How does a small antibody domain grip a surface where oily and charged groups lie side by side? The site considered here, on a DUF2312 domain-containing protein from Hyphomicrobiales, spans helices and a connecting loop, and it mixes leucines and isoleucines with acidic, basic and amide side chains. Covering nonpolar groups generally pays, but any polar group buried along with them needs a partner in place of the water it loses.

Target sequence: MDKTTLLTLFTEARRRAEAGDLDIMAQYEIIRELEKQGLPSEKARAILARLIEAQDIDLAEMERLLDVMDQG

Starting binder, a 125-residue nanobody: QVQLQESGGGLVQPGGSLRLSCAASGFTDSILYMGWFRQAPGKEREFVAASLLSSGSTNYADSVKGRFTISTDNAKNTVYLQMNSLNSGDTAVYYCAAFVVGLGSGGGELLELYWGQGTQVTVSS

Backbone model:
Amino acid sequence: MDKTTLLTLFTEARRRAEAGDLDIMAQYEIIRELEKQGLPSEKARAILARLIEAQDIDLAEMERLLDVMDQG
Amino acid sequence: QVQLQESGGGLVQPGGSLRLSCAASGFTDSILYMGWFRQAPGKEREFVAASLLSSGSTNYADSVKGRFTISTDNAKNTVYLQMNSLNSGDTAVYYCAAFVVGLGSGGGELLELYWGQGTQVTVSS
Repeated sequence: MDKTTLLTLFTEARRRAEAGDLDIMAQYEIIRELEKQGLPSEKARAILARLIEAQDIDLAEMERLLDVMDQG
Repeated sequence: QVQLQESGGGLVQPGGSLRLSCAASGFTDSILYMGWFRQAPGKEREFVAASLLSSGSTNYADSVKGRFTISTDNAKNTVYLQMNSLNSGDTAVYYCAAFVVGLGSGGGELLELYWGQGTQVTVSS
């Protein structure tokens, strides 16, 4: 895989990871509000768990692509 | 893609009553909670009441317990706030709020908060 393709894939994974981090932060604020008001938060916390799992996938992809680019 | 329209505000004497309505339209199948917040001039927006639409479970701010009642008509995607024993501390713009499942920037589902335009409640002394 050429360097241009590797850089494109890394940039895409980084963009997704950054977007995912913002989504996680926003979801945490919603959960805080629900729990502060005594509202059920189980659905919101399930959503947060899925966002964290997706974030972990993107971060692992970034790490994998860095390893591939280092091998050279 | 969810629009919220409040109605029922107005001018009322202390001790009086008002009933607010909020109709949701658009992509309403994803609404989990509907509720009410309020904001008096120069103050932060504060929670009033909310309902989980699937169960009808409700919660209220301490300042309105026993005086306000939230209810829903799920067939119409409408939430109501019955406000009794009103006093000057209840004067505010009342905002309908909906907690809706949407898509985040990363493409996964997340919960979003939508607001109506507000309806004025004024309790004259």

Every verdict on binding below, like every structure, comes from computation rather than measurement. Residues are numbered sequentially along each chain, not by an antibody scheme, and CDR1, CDR2 and CDR3 are the binder's variable loops. Each mutant is compared with its parent, the best design up to that point.

Problem: What happens when p.Ser105Thr and p.Leu111Arg are made together in CDR3?

Solution: The pair is predicted to diminish binding and is dropped. In the parent, Ser105 rests against target Ala19 and Leu111 against target Ile30, while their backbones hydrogen-bond to target Asp23 and Gln27, respectively. The mutant cannot be placed reliably. A charge beside nonpolar Ile30 is a plausible liability, but neither replacement is tested alone.

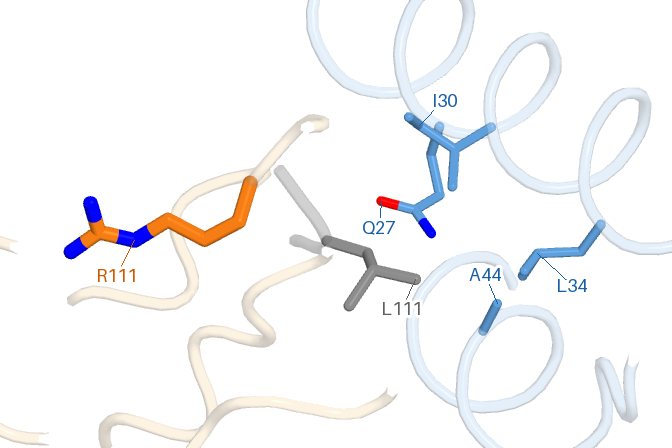
The p.Leu111Arg replacement, overlaid on the parent's pose, with the old side chain gray, the new one orange, and target Gln27, Ile30, Leu34 and Ala44 blue. Only one of the repeated predictions is pictured each time, with dashes for its possible hydrogen bonds; some don't hold up in repeat predictions, and the text doesn't count them.

Problem: How does the CDR3 pair p.Gly108Arg and p.Leu110Tyr fare?

Solution: This mutant is a poorer predicted binder, so the parent stays. Binder Gly108 originally grazes target Leu51, and Leu110 lies against target Asp23. Both replacements add bulk, and losing glycine restricts the backbone, but without a trustworthy model of the complex the cause remains open.

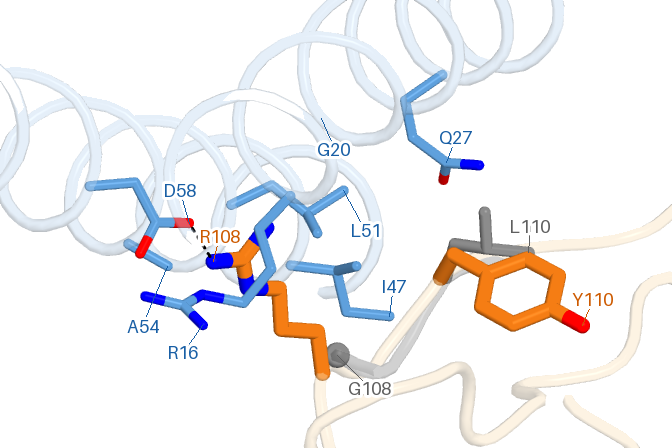
The p.Gly108Arg and p.Leu110Tyr replacements, with target residues including Arg16, Gln27, Ile47 and Leu51.

Problem: What follows from p.Asn59Ala in CDR2 with p.Gly104Gln in CDR3?

Solution: The combination is disfavored by the calculation and set aside. The parent's Asn59 hydrogen-bonds to the backbone of target Gln37, and its Gly104 just reaches target Asp23. An alanine side chain cannot make that bond, and glutamine may crowd the loop, although the mutant's position is too uncertain to confirm either explanation.

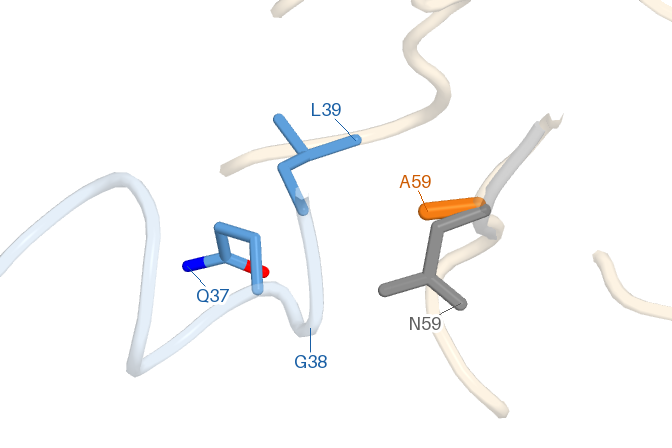
The p.Asn59Ala replacement, overlaid on the parent's pose, with target Gln37, Gly38 and Leu39.

Problem: What is the effect of the adjacent CDR3 replacements p.Leu110Arg and p.Leu111Ala?

Solution: Together they are predicted to be deleterious, and the parent is retained. The two leucines meet target Asp23 and Ile30, respectively, and no dependable arrangement emerges once they are replaced. Arginine could suit the acidic neighbor, whereas alanine offers Ile30 much less nonpolar surface, but this mutant cannot separate their effects.

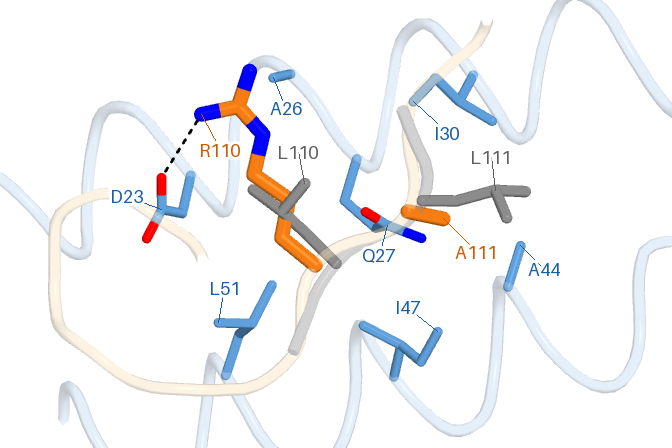
The p.Leu110Arg and p.Leu111Ala replacements, with target residues including Asp23, Gln27, Ile30 and Ile47.

Problem: What does p.Leu32Ala do in CDR1?

Solution: It is predicted to be neutral and is not adopted. Binder Leu32 leans on target Lys43, while alanine keeps no lasting contact with the target. The leucine's contact therefore seems to contribute little.

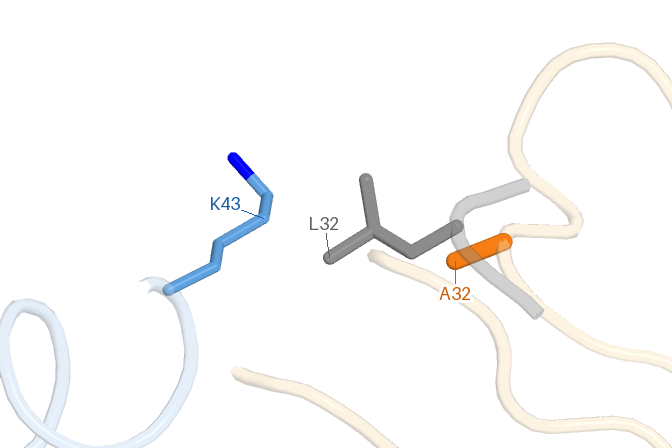
The p.Leu32Ala replacement beside target Lys43.

Problem: How does the binder respond to p.Ser105Ala in CDR3?

Solution: The replacement is predicted to boost binding, and this mutant becomes the parent. Like serine, Ala105 touches target Ala19 and hydrogen-bonds through its backbone to target Asp23, so the contacts do not explain the gain. Possibly a methyl group suits the nonpolar Ala19 better than a side chain bearing a hydroxyl.

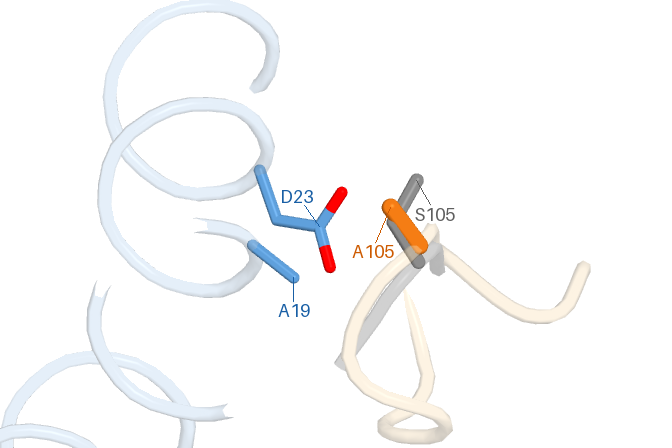
The p.Ser105Ala replacement with target Ala19 and Asp23.

Problem: What comes of p.Leu32Tyr in CDR1 together with p.Asn59Tyr in CDR2?

Solution: The result is a better predicted binder, and both tyrosines are carried forward. Tyr32 keeps the contact with target Lys43. Position 59 exchanges its hydrogen bond to the backbone of target Gln37 for packing against Leu39 and Pro40 in the target's loop, and binder Val101 now meets Lys43 too. An aromatic ring is a reasonable match for leucine and proline, though the gain cannot be assigned to either tyrosine alone.

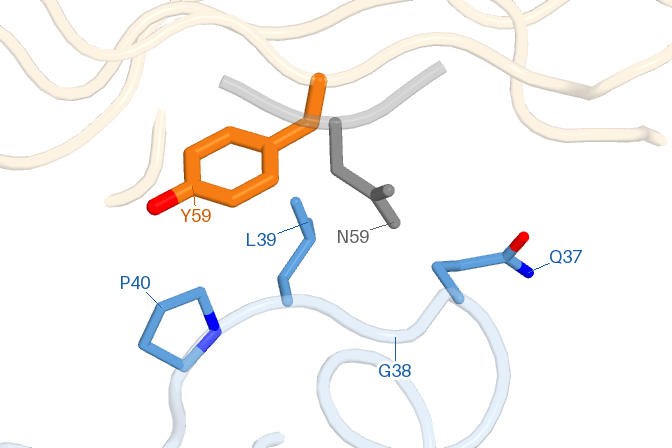
The p.Asn59Tyr replacement with target Gln37, Gly38, Leu39 and Pro40.

Problem: What happens when p.Leu110Arg is paired with p.Glu112Tyr in CDR3?

Solution: This pair is predicted to be highly beneficial, and both replacements join the parent. Arg110 lies against target Asp23 as leucine does, and Tyr112, like glutamate, only brushes target Ile30. Elsewhere, binder Tyr32 gains a hydrogen bond to the backbone of target Pro40, and Leu111 settles against target Gln27 and Ala44. Binder Val101 and Ala105 lose their packing with target Lys43 and Ala19, and Glu109 loses its salt bridge to target Arg50.

A more positive loop may suit the area around Asp23, or the loop may simply seat better. Since Arg110 also occurs in the disfavored mutant with Ala111, its company evidently matters.

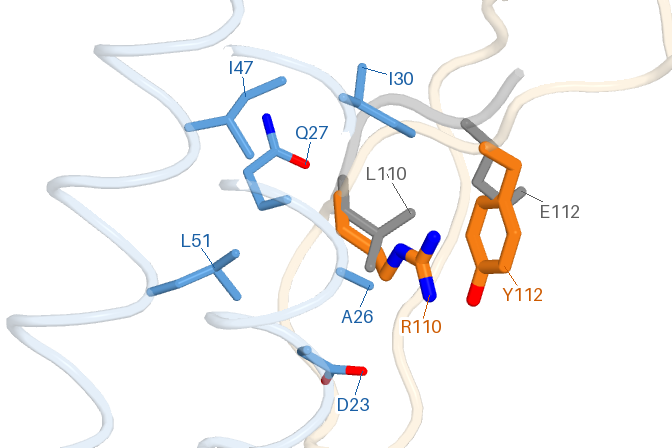
The p.Leu110Arg and p.Glu112Tyr replacements, with target residues including Asp23, Ala26, Gln27 and Ile30.

Problem: How does a mutant with p.Tyr59Phe in CDR2 and p.Gly104Lys in CDR3 compare?

Solution: It is a poorer predicted binder and is discarded. Phe59 preserves the packing with target Leu39 and Pro40. Where glycine hardly reaches target Asp23, Lys104 forms a salt bridge with it and also touches target Leu51. Binder Arg110 gains a salt bridge to Asp23 as well, but the backbone hydrogen bonds from binder Ala105 and Gly106 to that aspartate disappear. The new charge pairs may not make up for those lost bonds.

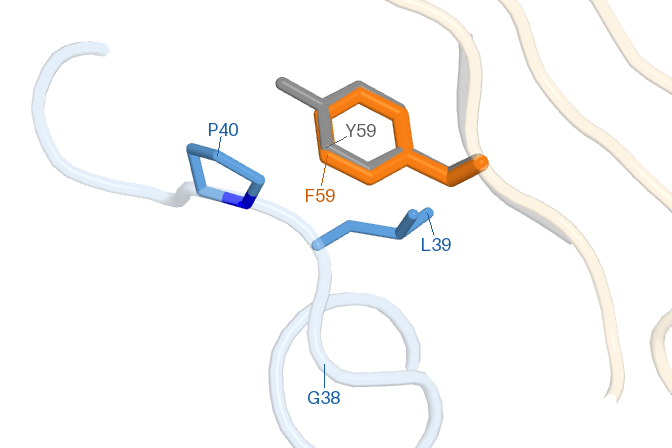
The p.Tyr59Phe replacement with target Gly38, Leu39 and Pro40.

Problem: What is the consequence of p.Tyr32Asn in CDR1?

Solution: It is predicted to diminish binding sharply, so tyrosine stays. Binder Tyr32 lies along target Lys43 and hydrogen-bonds to the backbone of target Pro40, whereas the shorter asparagine merely skims Lys43. Binder Leu111 also loses its packing with target Gln27, although Ala105 regains target Ala19. Tyrosine's reach and polar tip appear to give this position a value that it lacks with leucine.

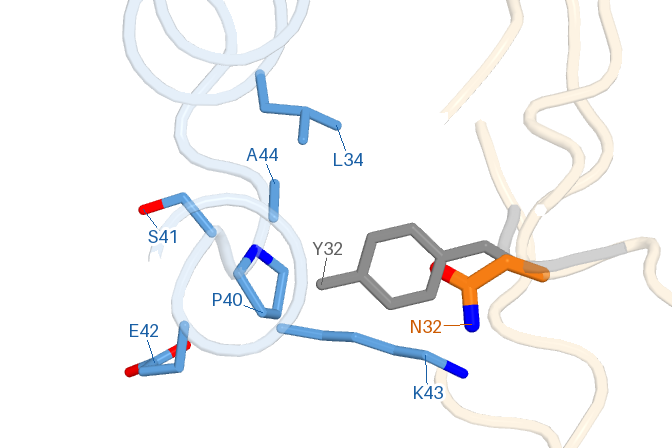
The p.Tyr32Asn replacement, with target residues including Leu34, Pro40, Lys43 and Ala44.

Problem: What does the calculation make of p.Leu111Val in CDR3?

Solution: Valine is predicted to be advantageous and enters the parent. It keeps the backbone hydrogen bond to target Gln27 and the packing with Gln27 and Ile30, while giving up leucine's contacts with target Ala44 and Ile47. Binder Tyr32 now lies against target Leu34 and Ala44, and its hydrogen bond moves from the backbone of Pro40 to that of Ala44. The smaller side chain may leave room for the tyrosine while still covering Ile30, which alanine might be too short to do.

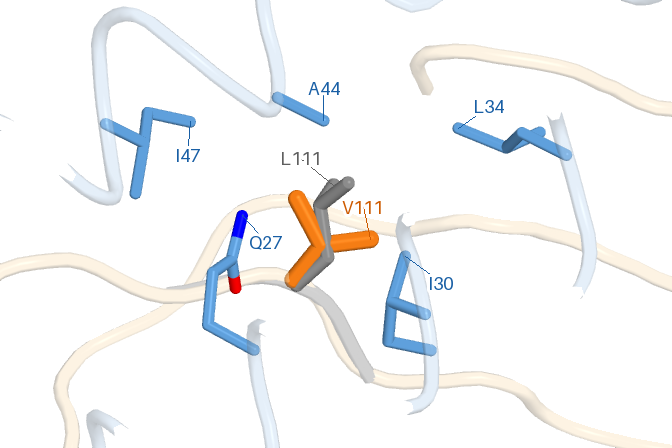
The p.Leu111Val replacement with target Gln27, Ile30, Leu34, Ala44 and Ile47.

Problem: How does p.Val101Phe in CDR3 fare?

Solution: The replacement is predicted to be tolerated, with no clear gain, and the parent keeps valine. Either side chain meets target Ile47, and in the mutant binder Glu109 touches it too. Extra nonpolar bulk here apparently adds little.

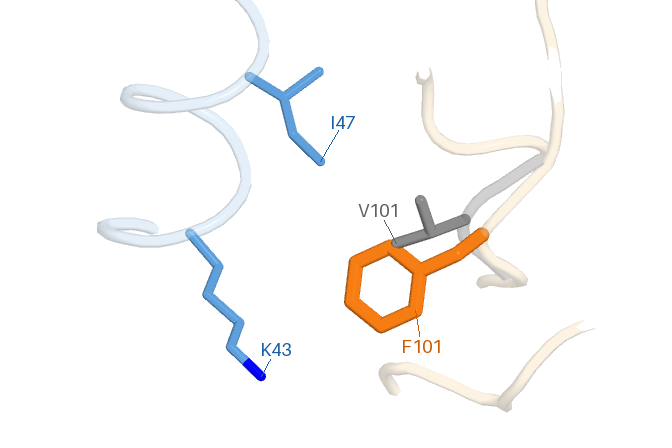
The p.Val101Phe replacement with target Lys43 and Ile47.

Problem: What results from combining p.Tyr33Trp in CDR1 with p.Phe99Ile in CDR3?

Solution: The mutant is strongly disfavored by the calculation and goes no further. Trp33 still covers target Leu34 and Leu39 but lacks tyrosine's hydrogen bond to the backbone of target Pro40. Ile99 retains Leu34 but loses phenylalanine's reach to target Ile30 and Glu33. Binder Tyr32 also lets go of target Leu34 and Ala44. New contacts, including a salt bridge from binder Arg110 to target Asp23, seem unable to offset the disturbed aromatic packing, and either replacement could be responsible.

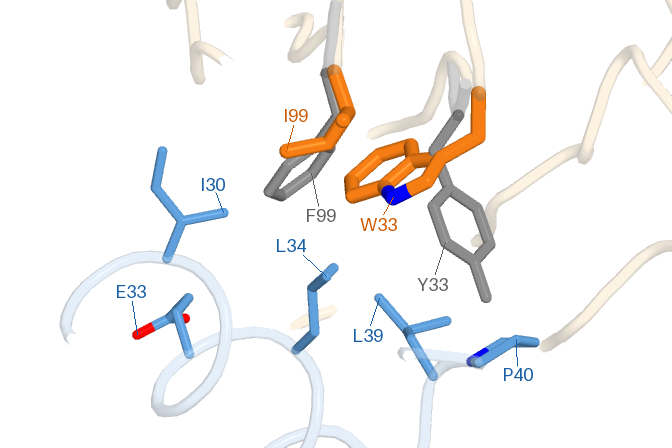
The p.Tyr33Trp and p.Phe99Ile replacements with target Ile30, Glu33, Leu34, Leu39 and Pro40.

Problem: What do p.Gly104Ala and p.Glu109Leu do together in CDR3?

Solution: They are predicted to be severely damaging, and neither is kept. In the parent, Gly104 has only glancing contact with target Asp23, as does Glu109 with target Ile47 and Leu51. Such light contacts do not explain the loss, and the mutant has no reliable placement. The loop may need glycine's flexibility, since the mutants with glutamine or lysine there also fall behind, but each carries a second replacement.

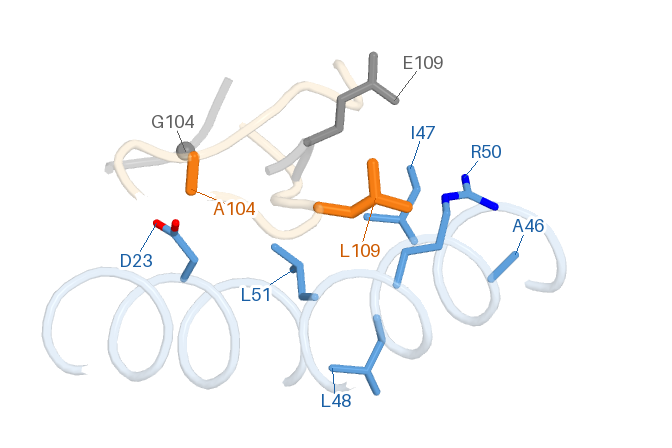
The p.Gly104Ala and p.Glu109Leu replacements, overlaid on the parent's pose, with target residues including Asp23, Ile47, Arg50 and Leu51.

Problem: What is the effect of p.Tyr33Phe in CDR1?

Solution: Removing the hydroxyl is predicted to be deleterious, so the parent stands. Phe33 still sits against target Leu34 and Leu39 and also contacts Pro40, but the hydrogen bond to that proline's backbone is gone. Binder Tyr32 again loses its hold on target Leu34 and Ala44. This single replacement suggests that the hydroxyl both anchors Tyr33 and helps position its neighbor.

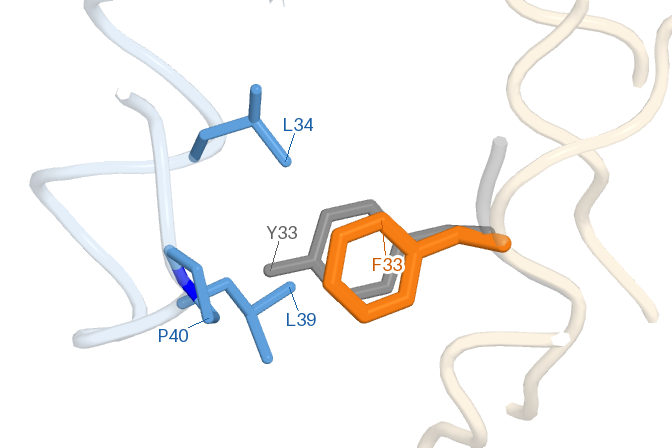
The p.Tyr33Phe replacement with target Leu34, Leu39 and Pro40.

Problem: How does the binder respond to p.Tyr59Arg in CDR2 with p.Arg110Phe in CDR3?

Solution: It becomes a far poorer predicted binder, and the pair is rejected. The parent sets Tyr59 against nonpolar target Leu39 and Pro40, and Arg110 against acidic target Asp23. The mutant offers a charge to the nonpolar patch and a nonpolar ring to the charge. Either mismatch could matter, but the modelled complex is too uncertain to tell.

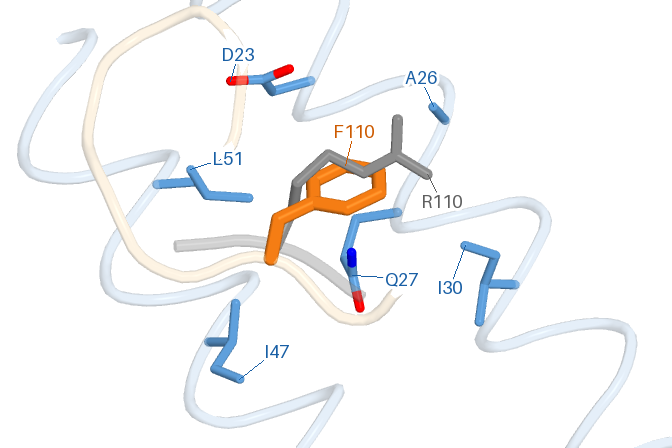
The p.Arg110Phe replacement, with target residues including Asp23, Ala26, Gln27 and Ile30.

Problem: What does p.Tyr59Phe in CDR2 do on its own?

Solution: It is predicted to be neutral, and tyrosine is retained. Both rings rest on target Leu39 and Pro40, so this hydroxyl appears dispensable. That points to Lys104 as the likelier cause of the earlier loss with Phe59, although the parent has since changed at position 111.

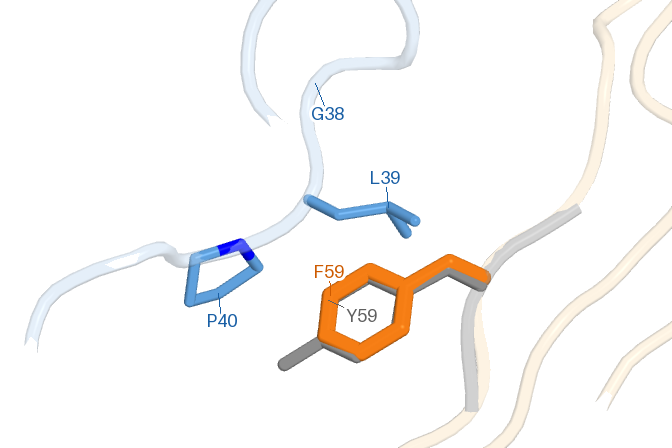
The p.Tyr59Phe replacement beside target Gly38, Leu39 and Pro40.

The best design overall carries p.Leu32Tyr, p.Asn59Tyr, p.Ser105Ala, p.Leu110Arg, p.Leu111Val and p.Glu112Tyr. It is a far better predicted binder than the starting nanobody, and its interface is modelled with confidence.

Final sequence: QVQLQESGGGLVQPGGSLRLSCAASGFTDSIYYMGWFRQAPGKEREFVAASLLSSGSTYYADSVKGRFTISTDNAKNTVYLQMNSLNSGDTAVYYCAAFVVGLGAGGGERVYLYWGQGTQVTVSS

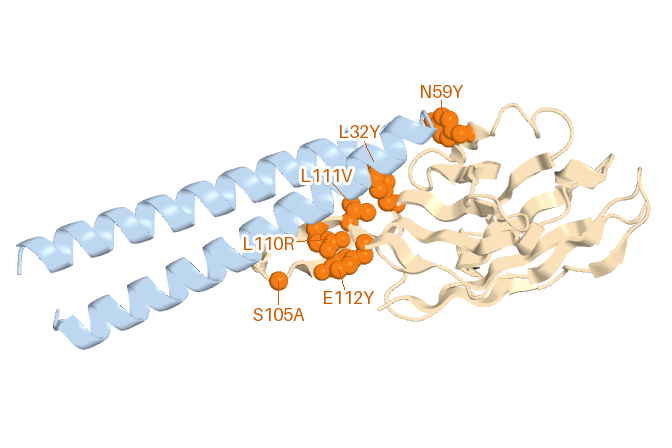
The whole final complex, with the target pale blue, the binder pale orange, and side chains that differ from the start as orange spheres.

Against this target, the predictions favor aromatic side chains over the nonpolar patch formed by target Ile30, Leu34, Leu39 and Pro40. Tyrosine is preferred at binder positions 32 and 33, where it combines packing with hydrogen bonds to the target backbone, while either tyrosine or phenylalanine serves at 59. Binder Phe99 covers the helical side of the patch, and framework Phe47 and CDR2 Ala50, both untested, also meet target Leu39.

In CDR3, the predictions favor a compact valine at 111 against target Gln27 and Ile30, and alanine at 105 beside target Ala19, with the backbones of binder 105 and 106 bonded to target Asp23. Binder Arg110, next to that aspartate, is favored together with Tyr112. The calculations argue against asparagine at binder position 32 and against losing the hydroxyl at 33. Less certainly, because the evidence comes from paired replacements, they also discourage replacing Gly104, shrinking Phe99, or placing a charge at 59 or 111.